The target is a DUF2185 domain-containing protein from Gammaproteobacteria.

Target sequence: MNKNVFDISEDTVVVTSTYIVKEKMPILYVMHEFDEVEGVIWQFHSGNNDYETDKILLVSLKNILNIDTTISDVSNLPVGFIARRKFIGDEWVFCQE

Starting minibinder: MRRRRRRREISQEYLDIARDVLPSIRDIVEEARRAPDPERAAREAYERIRALLRRDFPNPGDPDGRRRQVRNALLGYARFLLYRLARQ

In silico complex, binder last:
Amino acid sequence: MNKNVFDISEDTVVVTSTYIVKEKMPILYVMHEFDEVEGVIWQFHSGNNDYETDKILLVSLKNILNIDTTISDVSNLPVGFIARRKFIGDEWVFCQE
Amino acid sequence: MRRRRRRREISQEYLDIARDVLPSIRDIVEEARRAPDPERAAREAYERIRALLRRDFPNPGDPDGRRRQVRNALLGYARFLLYRLARQ
């Protein structure tokens, strides 16, 4: 069983897209943000640069963990950084935005 | 262990909760995109969206904190869009 190593609970709502959930594209672009009022925010994207509102889905972190068993490798991403990789199982490259 | 059978409904449930505010977020971002000073416009748009989300998504009457979690996710999404706008 893959353990949740992220800094939020499995039941926490995160941002993703229909590309990930419906079209089964790989998760290749991740953001880790902090809002001083609202707290920690995670987003999981395909990296195809389409972020229109009709493509956005709100899901639980648990749903993301079930979709991609390699996603835990990104859990070390510092707040204020994005992470990119070329394919599932590739090493993440961290960049400050 | 059988949560998979309802995965689609879980995602749709979150979208249904957010449905009222996503169009407003898009409208505010599009207005900011047309403004002459993108950095200032993005900051002002973010504060408008933050105020909208706090007003229209209050915490009371929110068992399990799900509306607050949706509001938090939408705020992060909005910040993400506005960062991309300001860096064009």
């Amino acid at each position: 069983m893959n353990k949740n190593v992220f800094d939020i609970s499995e039941d926490t709502v995160v941002v993703t897209s229909t590309y990930i959930v419906k079209e089964k594209m790989p998760i290749l672009y991740v953001m880790h943000e902090f809002d001083e009022v609202e707290g920690v925010i995670w987003q999981f994207h395909s990296g195809n640069n389409d972020y229109e509102t009709d493509k956005i889905l709100l899901v639980s972190l648990k749903n993301i963990l079930n979709i991609d068993t390699t996603i835990s490798d990104v859990s070390n991403l510092p707040v204020g950084f994005i992470a990119r990789r070329k394919f599932i199982g590739d090493e993440w490259v961290f960049c400050q935005e | 262990m059988r949560r998979r059978r309802r995965r689609r409904e879980i995602s749709q449930e979150y979208l249904d909760i957010a449905r009222d505010v996503l169009p407003s977020i898009r409208d505010i971002v599009e207005e900011a995109r047309r403004a002459p000073d993108p950095e200032r416009a993005a900051r002002e748009a973010y504060e408008r969206i933050r105020a909208l989300l706090r007003r229209d998504f209050p915490n009371p009457g929110d068992p399990d904190g799900r509306r607050r979690q949706v509001r938090n996710a939408l705020l992060g999404y909005a910040r993400f869009l506005l960062y991309r706008l300001a860096r064009q």

All structures and effects on binding described here are computer predictions, not laboratory measurements.

## Candidate 1

What do R2S, in the binder's opening loop, and G76S and F80L, in its third helix, do to the starting design?

Prediction: They stabilize the complex, making this candidate the template. S76 keeps glycine's backbone hydrogen bond to target Q43, while its small polar side chain adds hydrogen bonds to target E33 and Q43 and rests against I41. L80 still lies against target M31 and Y51 but trades Y29 for H45. Position 2 makes no lasting contact either way. The credit cannot be divided among the three.

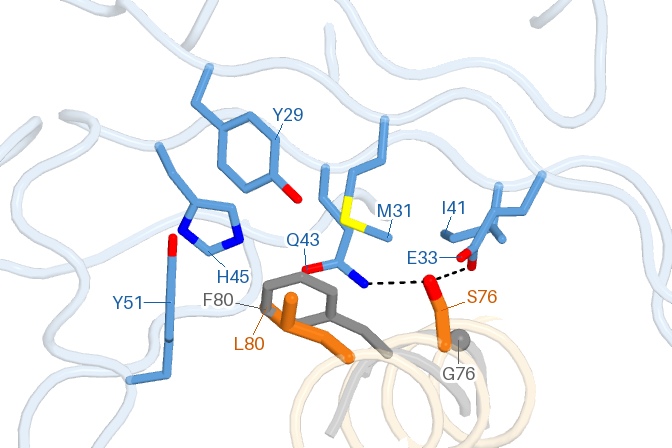
F80L and G76S near target M31, E33, Q43 and Y51, with old side chains gray, new ones orange and target residues blue. Dashes in these pictures mark polar contacts in a single prediction; the discussion ignores those that don't recur across predictions.

## Candidate 2

How does the third helix take Q69E, N72L and Y77F?

Prediction: The candidate binds worse. L72 covers target E38 through I41 but cannot make asparagine's hydrogen bonds to that backbone. F77 likewise stays in place while giving up tyrosine's bonds to the backbone of target Y51 and T53. E69 keeps the bond to target V13 but leaves T12. Shedding polar anchors at both 72 and 77 may be the cost.

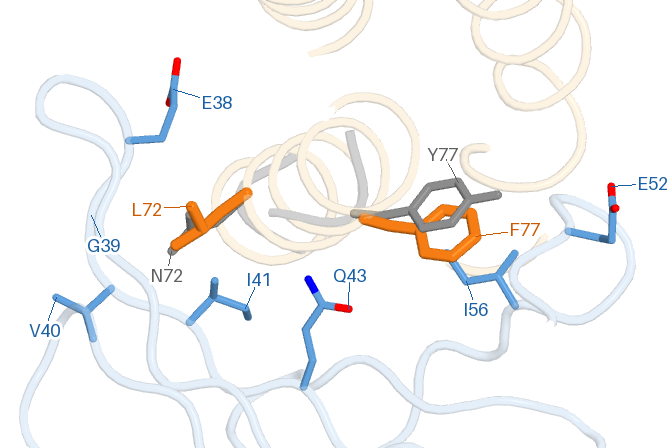
Y77F and N72L with target E38, G39, V40, I41 and I56.

## Candidate 3

What about R26W in the first helix and L81I in the third?

Prediction: A large loss. R26 only grazes target T53, whereas the bulky tryptophan lies against both E52 and T53. Position 81 touches target Y51 before and after. Farther off, binder N72 loses its bonds to target G39 and V40, so the pose may have shifted.

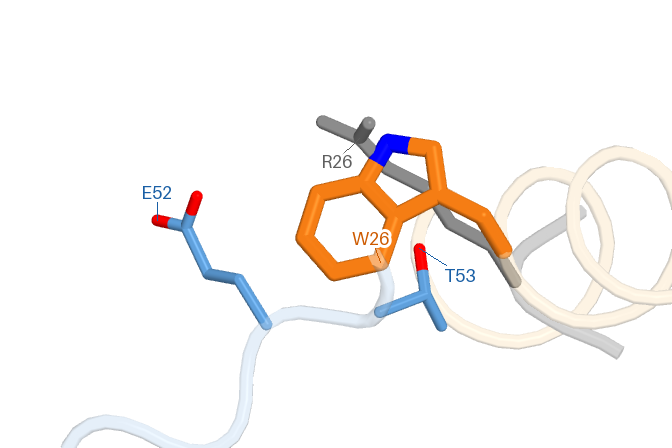
R26W beside target E52 and T53.

## Candidate 4

What follows from R50S in the second helix, with R71H and L74Y in the third?

Prediction: Binding is sharply diminished, and no reliable pose emerges. In the template, R50 and R71 form salt bridges with target D35 and E38, respectively, and L74 sits against target L58. Serine and histidine are shorter and largely uncharged, so they probably serve these acids poorly, and tyrosine may crowd L58.

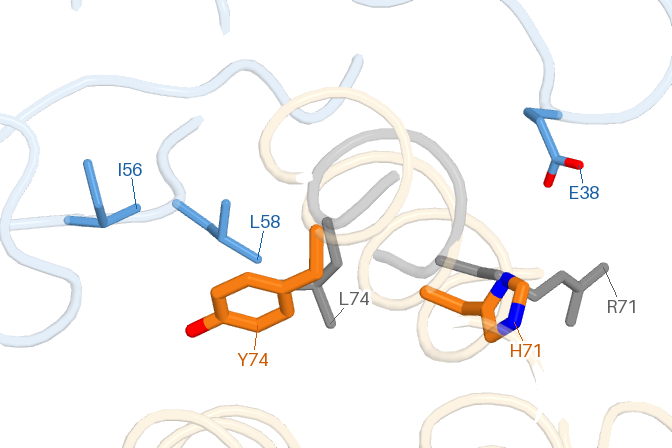
L74Y and R71H near target E38, I56 and L58.

## Candidate 5

How does the binder fare with R7N in the loop, D56K in the second helix and Q69E in the third?

Prediction: The calculation favors it, and it becomes the template. Positions 7 and 56 have no stable contact before or after. E69 holds target V13 as glutamine did, through packing and a backbone hydrogen bond. Binder I10 now reaches target V13 and binder Y83 reaches target E97, while binder Y14 withdraws. These contacts offer no clear explanation for the gain.

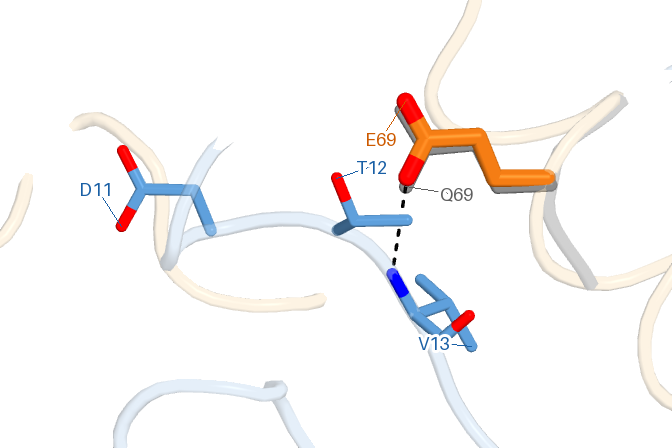
Q69E beside target D11, T12 and V13.

## Candidate 6

What happens with R68E, E69Y and Y77R, all in the third helix?

Prediction: The complex is strongly destabilized, with no trustworthy pose. R68 sits at the edge of target E38, where a glutamate could be repelled. Y69 puts a large ring at the contact with target V13, and R77 brings charge to where tyrosine lay against target Y51 and I56. Any of these could be responsible.

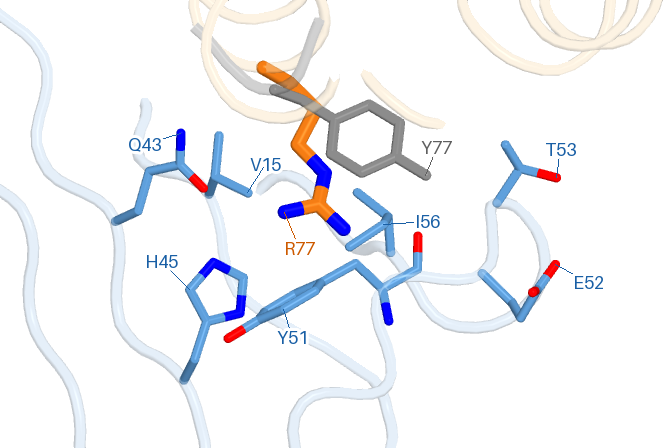
Y77R laid onto the template's pose, near target Y51, T53 and I56.

## Candidate 7

And R66D, S76Y and Y77I, along the same helix?

Prediction: They are heavily disfavored, and the binder cannot be placed with confidence. R66 was bonded to the backbone of target D11, an unpromising neighbor for aspartate. Tyrosine may be too large for serine's spot among target E33, I41 and Q43, and isoleucine lacks the reach and hydroxyl of Y77.

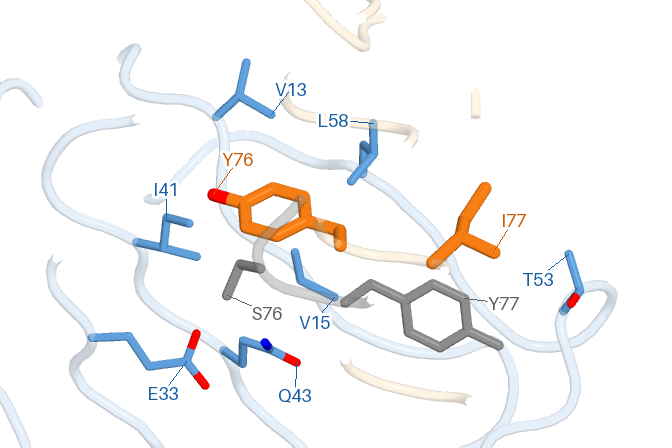
S76Y and Y77I among target E33, I41, Q43 and T53.

## Candidate 8

What is the effect of Y77M, R79N and L80W in the third helix?

Prediction: Much worse binding, without a dependable pose. Neutral N79 cannot reproduce arginine's salt bridges to target E33 and D35. Tryptophan may overfill leucine's place against target M31 and Y51, and M77 has no hydroxyl to offer the target's backbone.

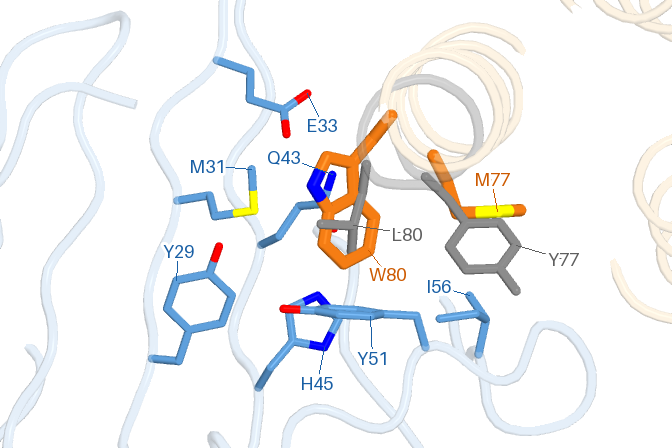
L80W and Y77M near target M31, H45, Y51 and I56.

## Candidate 9

Where do I49V in the second helix and R66M in the third lead?

Prediction: They boost binding, and this is the new template. Position 49 has no steady contact in either form, and M66 gives up arginine's hold on target D11. Elsewhere, binder L22, L75 and R79 settle against target I56, D35 and E33, respectively, while binder Y77 lets go of target T53. The benefit may be indirect, through a small change in seating.

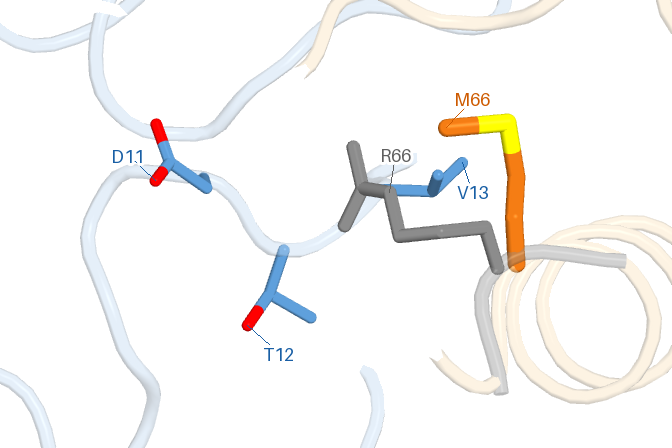
R66M near target D11, T12 and V13.

## Candidate 10

What comes of V21A in the first helix, with Y77F and Y83R in the third?

Prediction: Essentially no change, so the template stays. F77 loses the hydrogen bond to target Y51 but packs against Y51, T53 and I56. R83 forms salt bridges with target E33 and E97, where tyrosine only touched E97. Position 21 stays out of contact. The new charge pairs bring no net gain in this combination.

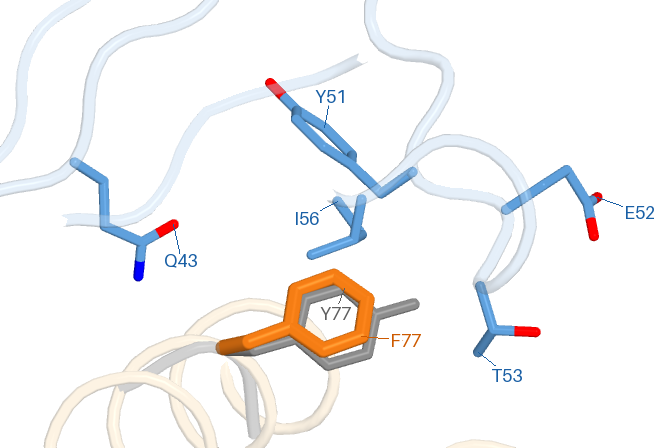
Y77F with target Y51, T53 and I56.

## Candidate 11

How do the third-helix replacements E69R and Y83F compare with the template?

Prediction: They destabilize the complex. R69 still touches target V13 but loses the backbone hydrogen bond and the contact with T12. F83 no longer reaches target E97. Arginine cannot accept a hydrogen bond through its side chain as glutamate can, which may contribute.

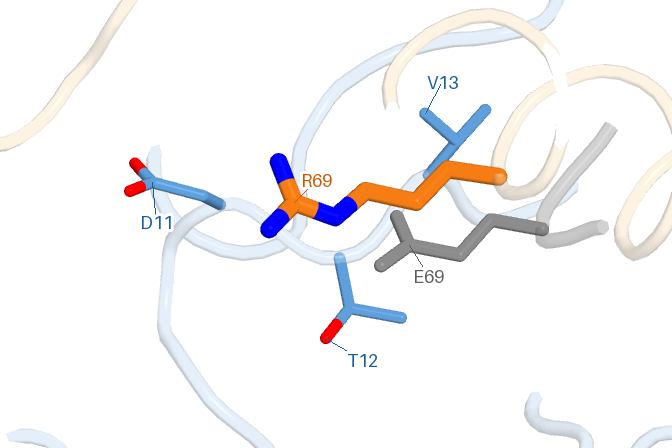
E69R beside target D11, T12 and V13.

## Candidate 12

What if P23G in the first helix accompanies Y77F in the third?

Prediction: Binding stays about level. Glycine drops proline's faint contact with target T53, and F77 again trades the Y51 hydrogen bond for packing on T53. Binder R19 gains bonds to the backbone of target T53 and I56, perhaps offsetting the release of target D35 by binder Y46 and R50. In this template, the hydroxyl at 77 looks dispensable.

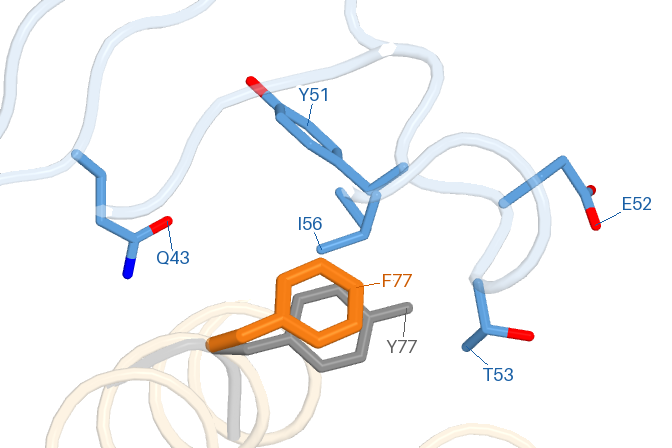
Y77F near target Y51, E52, T53 and I56.

## Candidate 13

What do R50A and R54K in the second helix do alongside V70A in the third?

Prediction: A steep loss, leaving no credible pose. Alanine cannot replace the salt bridge from R50 to target D35. K54 keeps the charge that paired with target E38, but with less reach and fewer ways to hydrogen bond. V70 only brushed target V13 and L58, so a weaker grip on the acids seems the likelier cause.

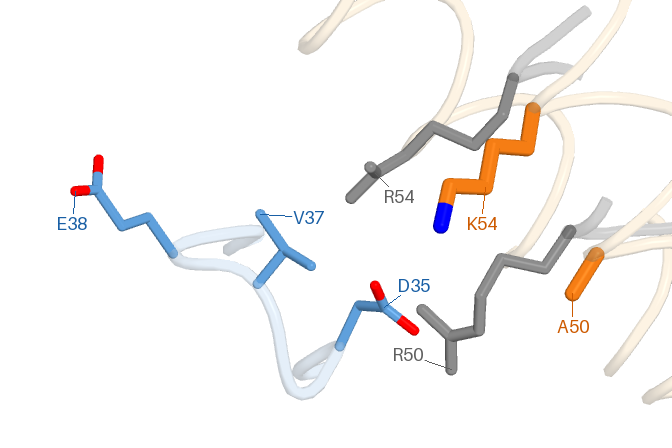
R50A and R54K by target D35, V37 and E38.

## Candidate 14

How does the calculation treat E69Q, L80F and L85R in the third helix?

Prediction: It disfavors them. Q69 keeps the bond to target V13 but leaves T12. F80 picks up target Y29 and loses Q43 and H45, while position 85 makes no lasting contact. As in candidate 1, the version with leucine at 80 does better, hinting that it fits this patch more closely, though other replacements came along both times.

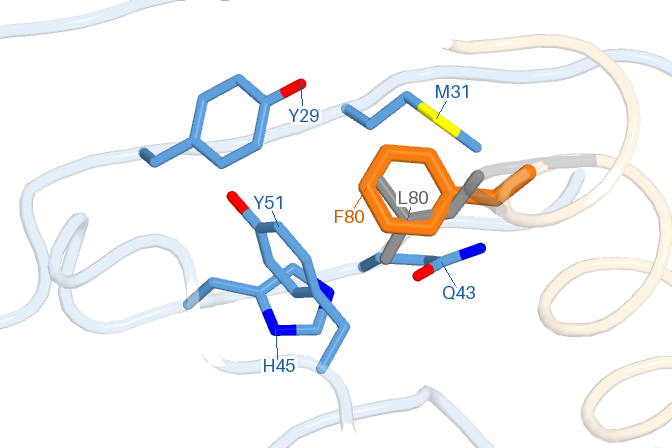
L80F among target Y29, M31, Q43, H45 and Y51.

## Candidate 15

What results from pairing Y77L with Y83F in the third helix?

Prediction: Neither gain nor loss. L77 keeps only target I56, giving up Y51, and F83 loses target E97. Binder R84 picks up target M31 and a salt bridge to E33, which may compensate. Position 77 apparently can do without a ring here.

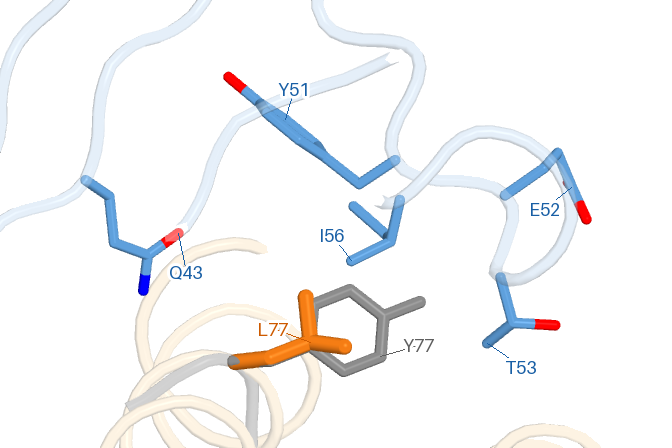
Y77L near target Y51, T53 and I56.

## Candidate 16

What about N7R in the loop, P23G in the first helix and S76G in the third?

Prediction: The complex is about as stable as before. Neither R7 nor G23 holds the target. G76 loses serine's side-chain bonds to target E33 and Q43 and its contact with I41, but keeps the backbone bond to Q43. This suggests that small size matters more here than the hydroxyl.

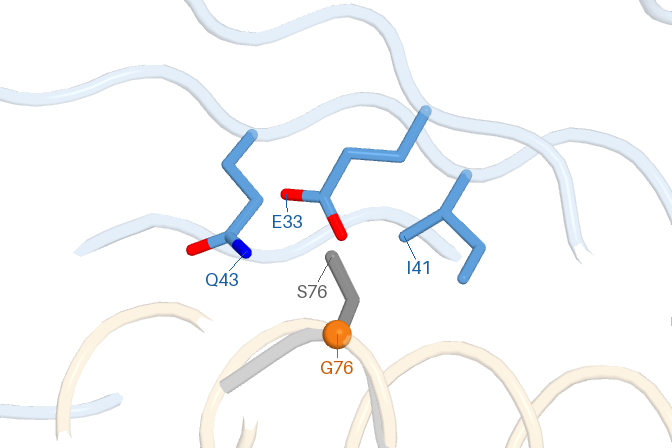
S76G with target E33, I41 and Q43.

## Candidate 17

How do N72L and Y83R play out in the third helix?

Prediction: Binding is practically unchanged. L72 swaps hydrogen bonds to the backbone of target E38, G39 and V40 for packing along that stretch, and R83 again pairs with target E33 and E97. Since N72L and Y77F each appear in candidates that hold level, neither alone clearly explains candidate 2.

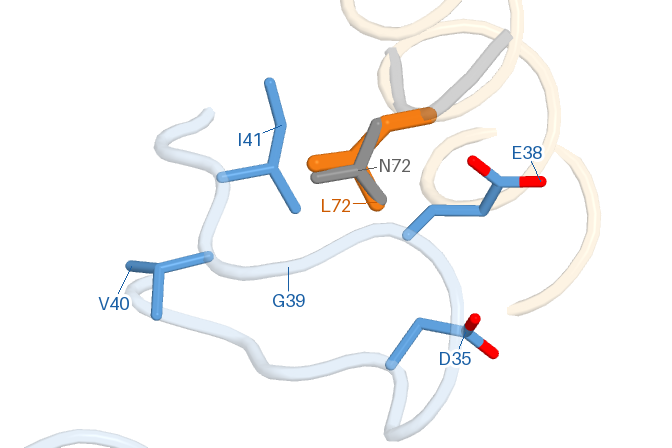
N72L against target E38, G39, V40 and I41.

## Candidate 18

What happens with A18T, R50H and R79K, one in each helix?

Prediction: The candidate binds far worse. T18 makes fuller contact with target L58 than alanine did. H50 hydrogen bonds to target E38 instead of pairing with D35, and K79 keeps target E33 and F34 but also lets D35 go. Losing both salt bridges to that aspartate is a plausible cause.

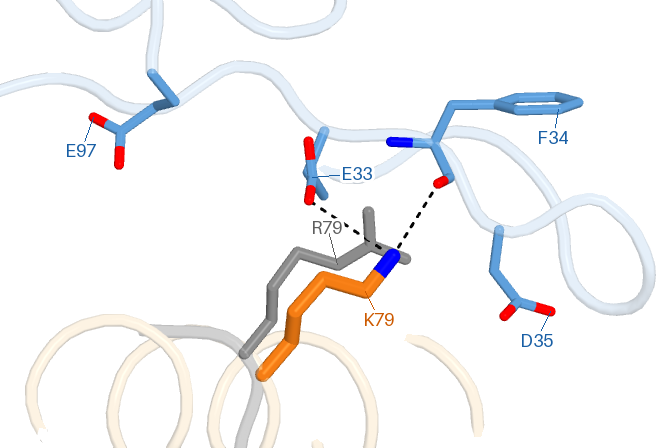
R79K near target E33, F34 and D35.

## Candidate 19

What is the outcome of P23S, Y46T and E69I, in the first, second and third helices?

Prediction: Binding drops severely, and the pose is uncertain. Threonine is probably too short to make the hydrogen bond from Y46 to target D35, and isoleucine's side chain cannot bond to the backbone of target V13. P23 had only a glancing contact with target T53, making it the weakest suspect.

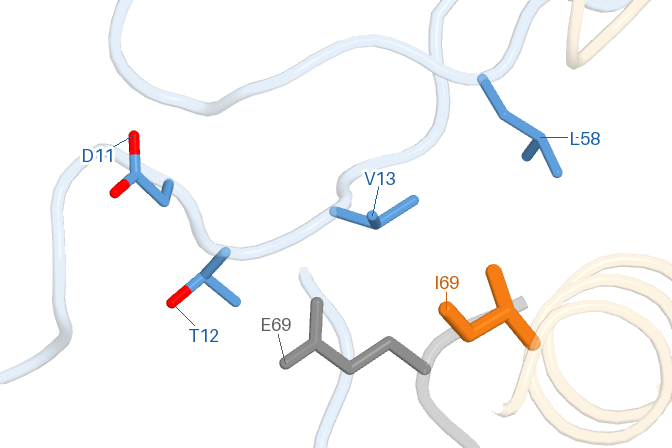
E69I beside target T12, V13 and L58.

## The resulting design

Candidate 9 is the best overall, carrying R2S, R7N, I49V, D56K, R66M, Q69E, G76S and F80L. It is predicted to bind far better than the starting design, with a confidently modelled interface.

Final sequence: MSRRRRNREISQEYLDIARDVLPSIRDIVEEARRAPDPERAAREAYERVRALLRRKFPNPGDPDGMRREVRNALLSYARLLLYRLARQ

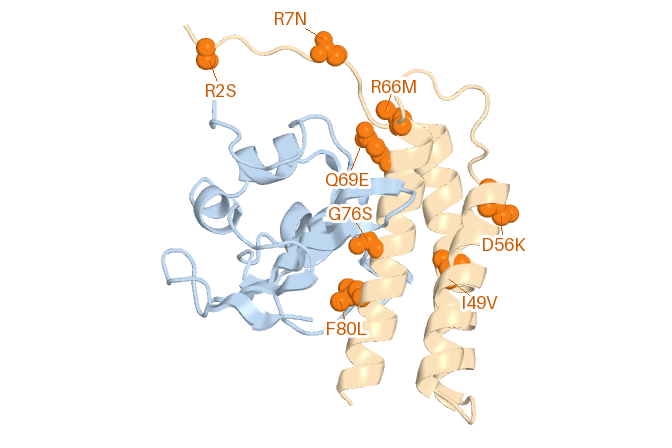
The final complex, with the target pale blue, the binder pale orange and side chains that differ from the start as orange spheres.

## What this target wants

The predictions favor a binder whose third helix carries most of the interface, supported by the second. Arginines at binder positions 50, 54, 71 and 79 meet the target's acidic E33, D35 and E38, with binder Y46 also bonding to D35. Every candidate that replaced one of these arginines fared much worse, even with lysine, although none was replaced alone.

Along the third helix, the calculation leans toward glutamate at 69 by target V13, leucine at 74 against target L58, serine or glycine at 76 by target Q43, and leucine at 80 against target M31 and Y51. Position 77 tolerates tyrosine, phenylalanine or leucine against target I56, while arginine, isoleucine and methionine appear there only in strongly disfavored combinations. Position 72 accepts asparagine or leucine, and 83 accepts tyrosine, phenylalanine or arginine.

The predictions argue against shortening or neutralizing the arginines that face the acidic patch and, more tentatively, against large aromatic side chains at binder positions 26, 74, 76 and 80.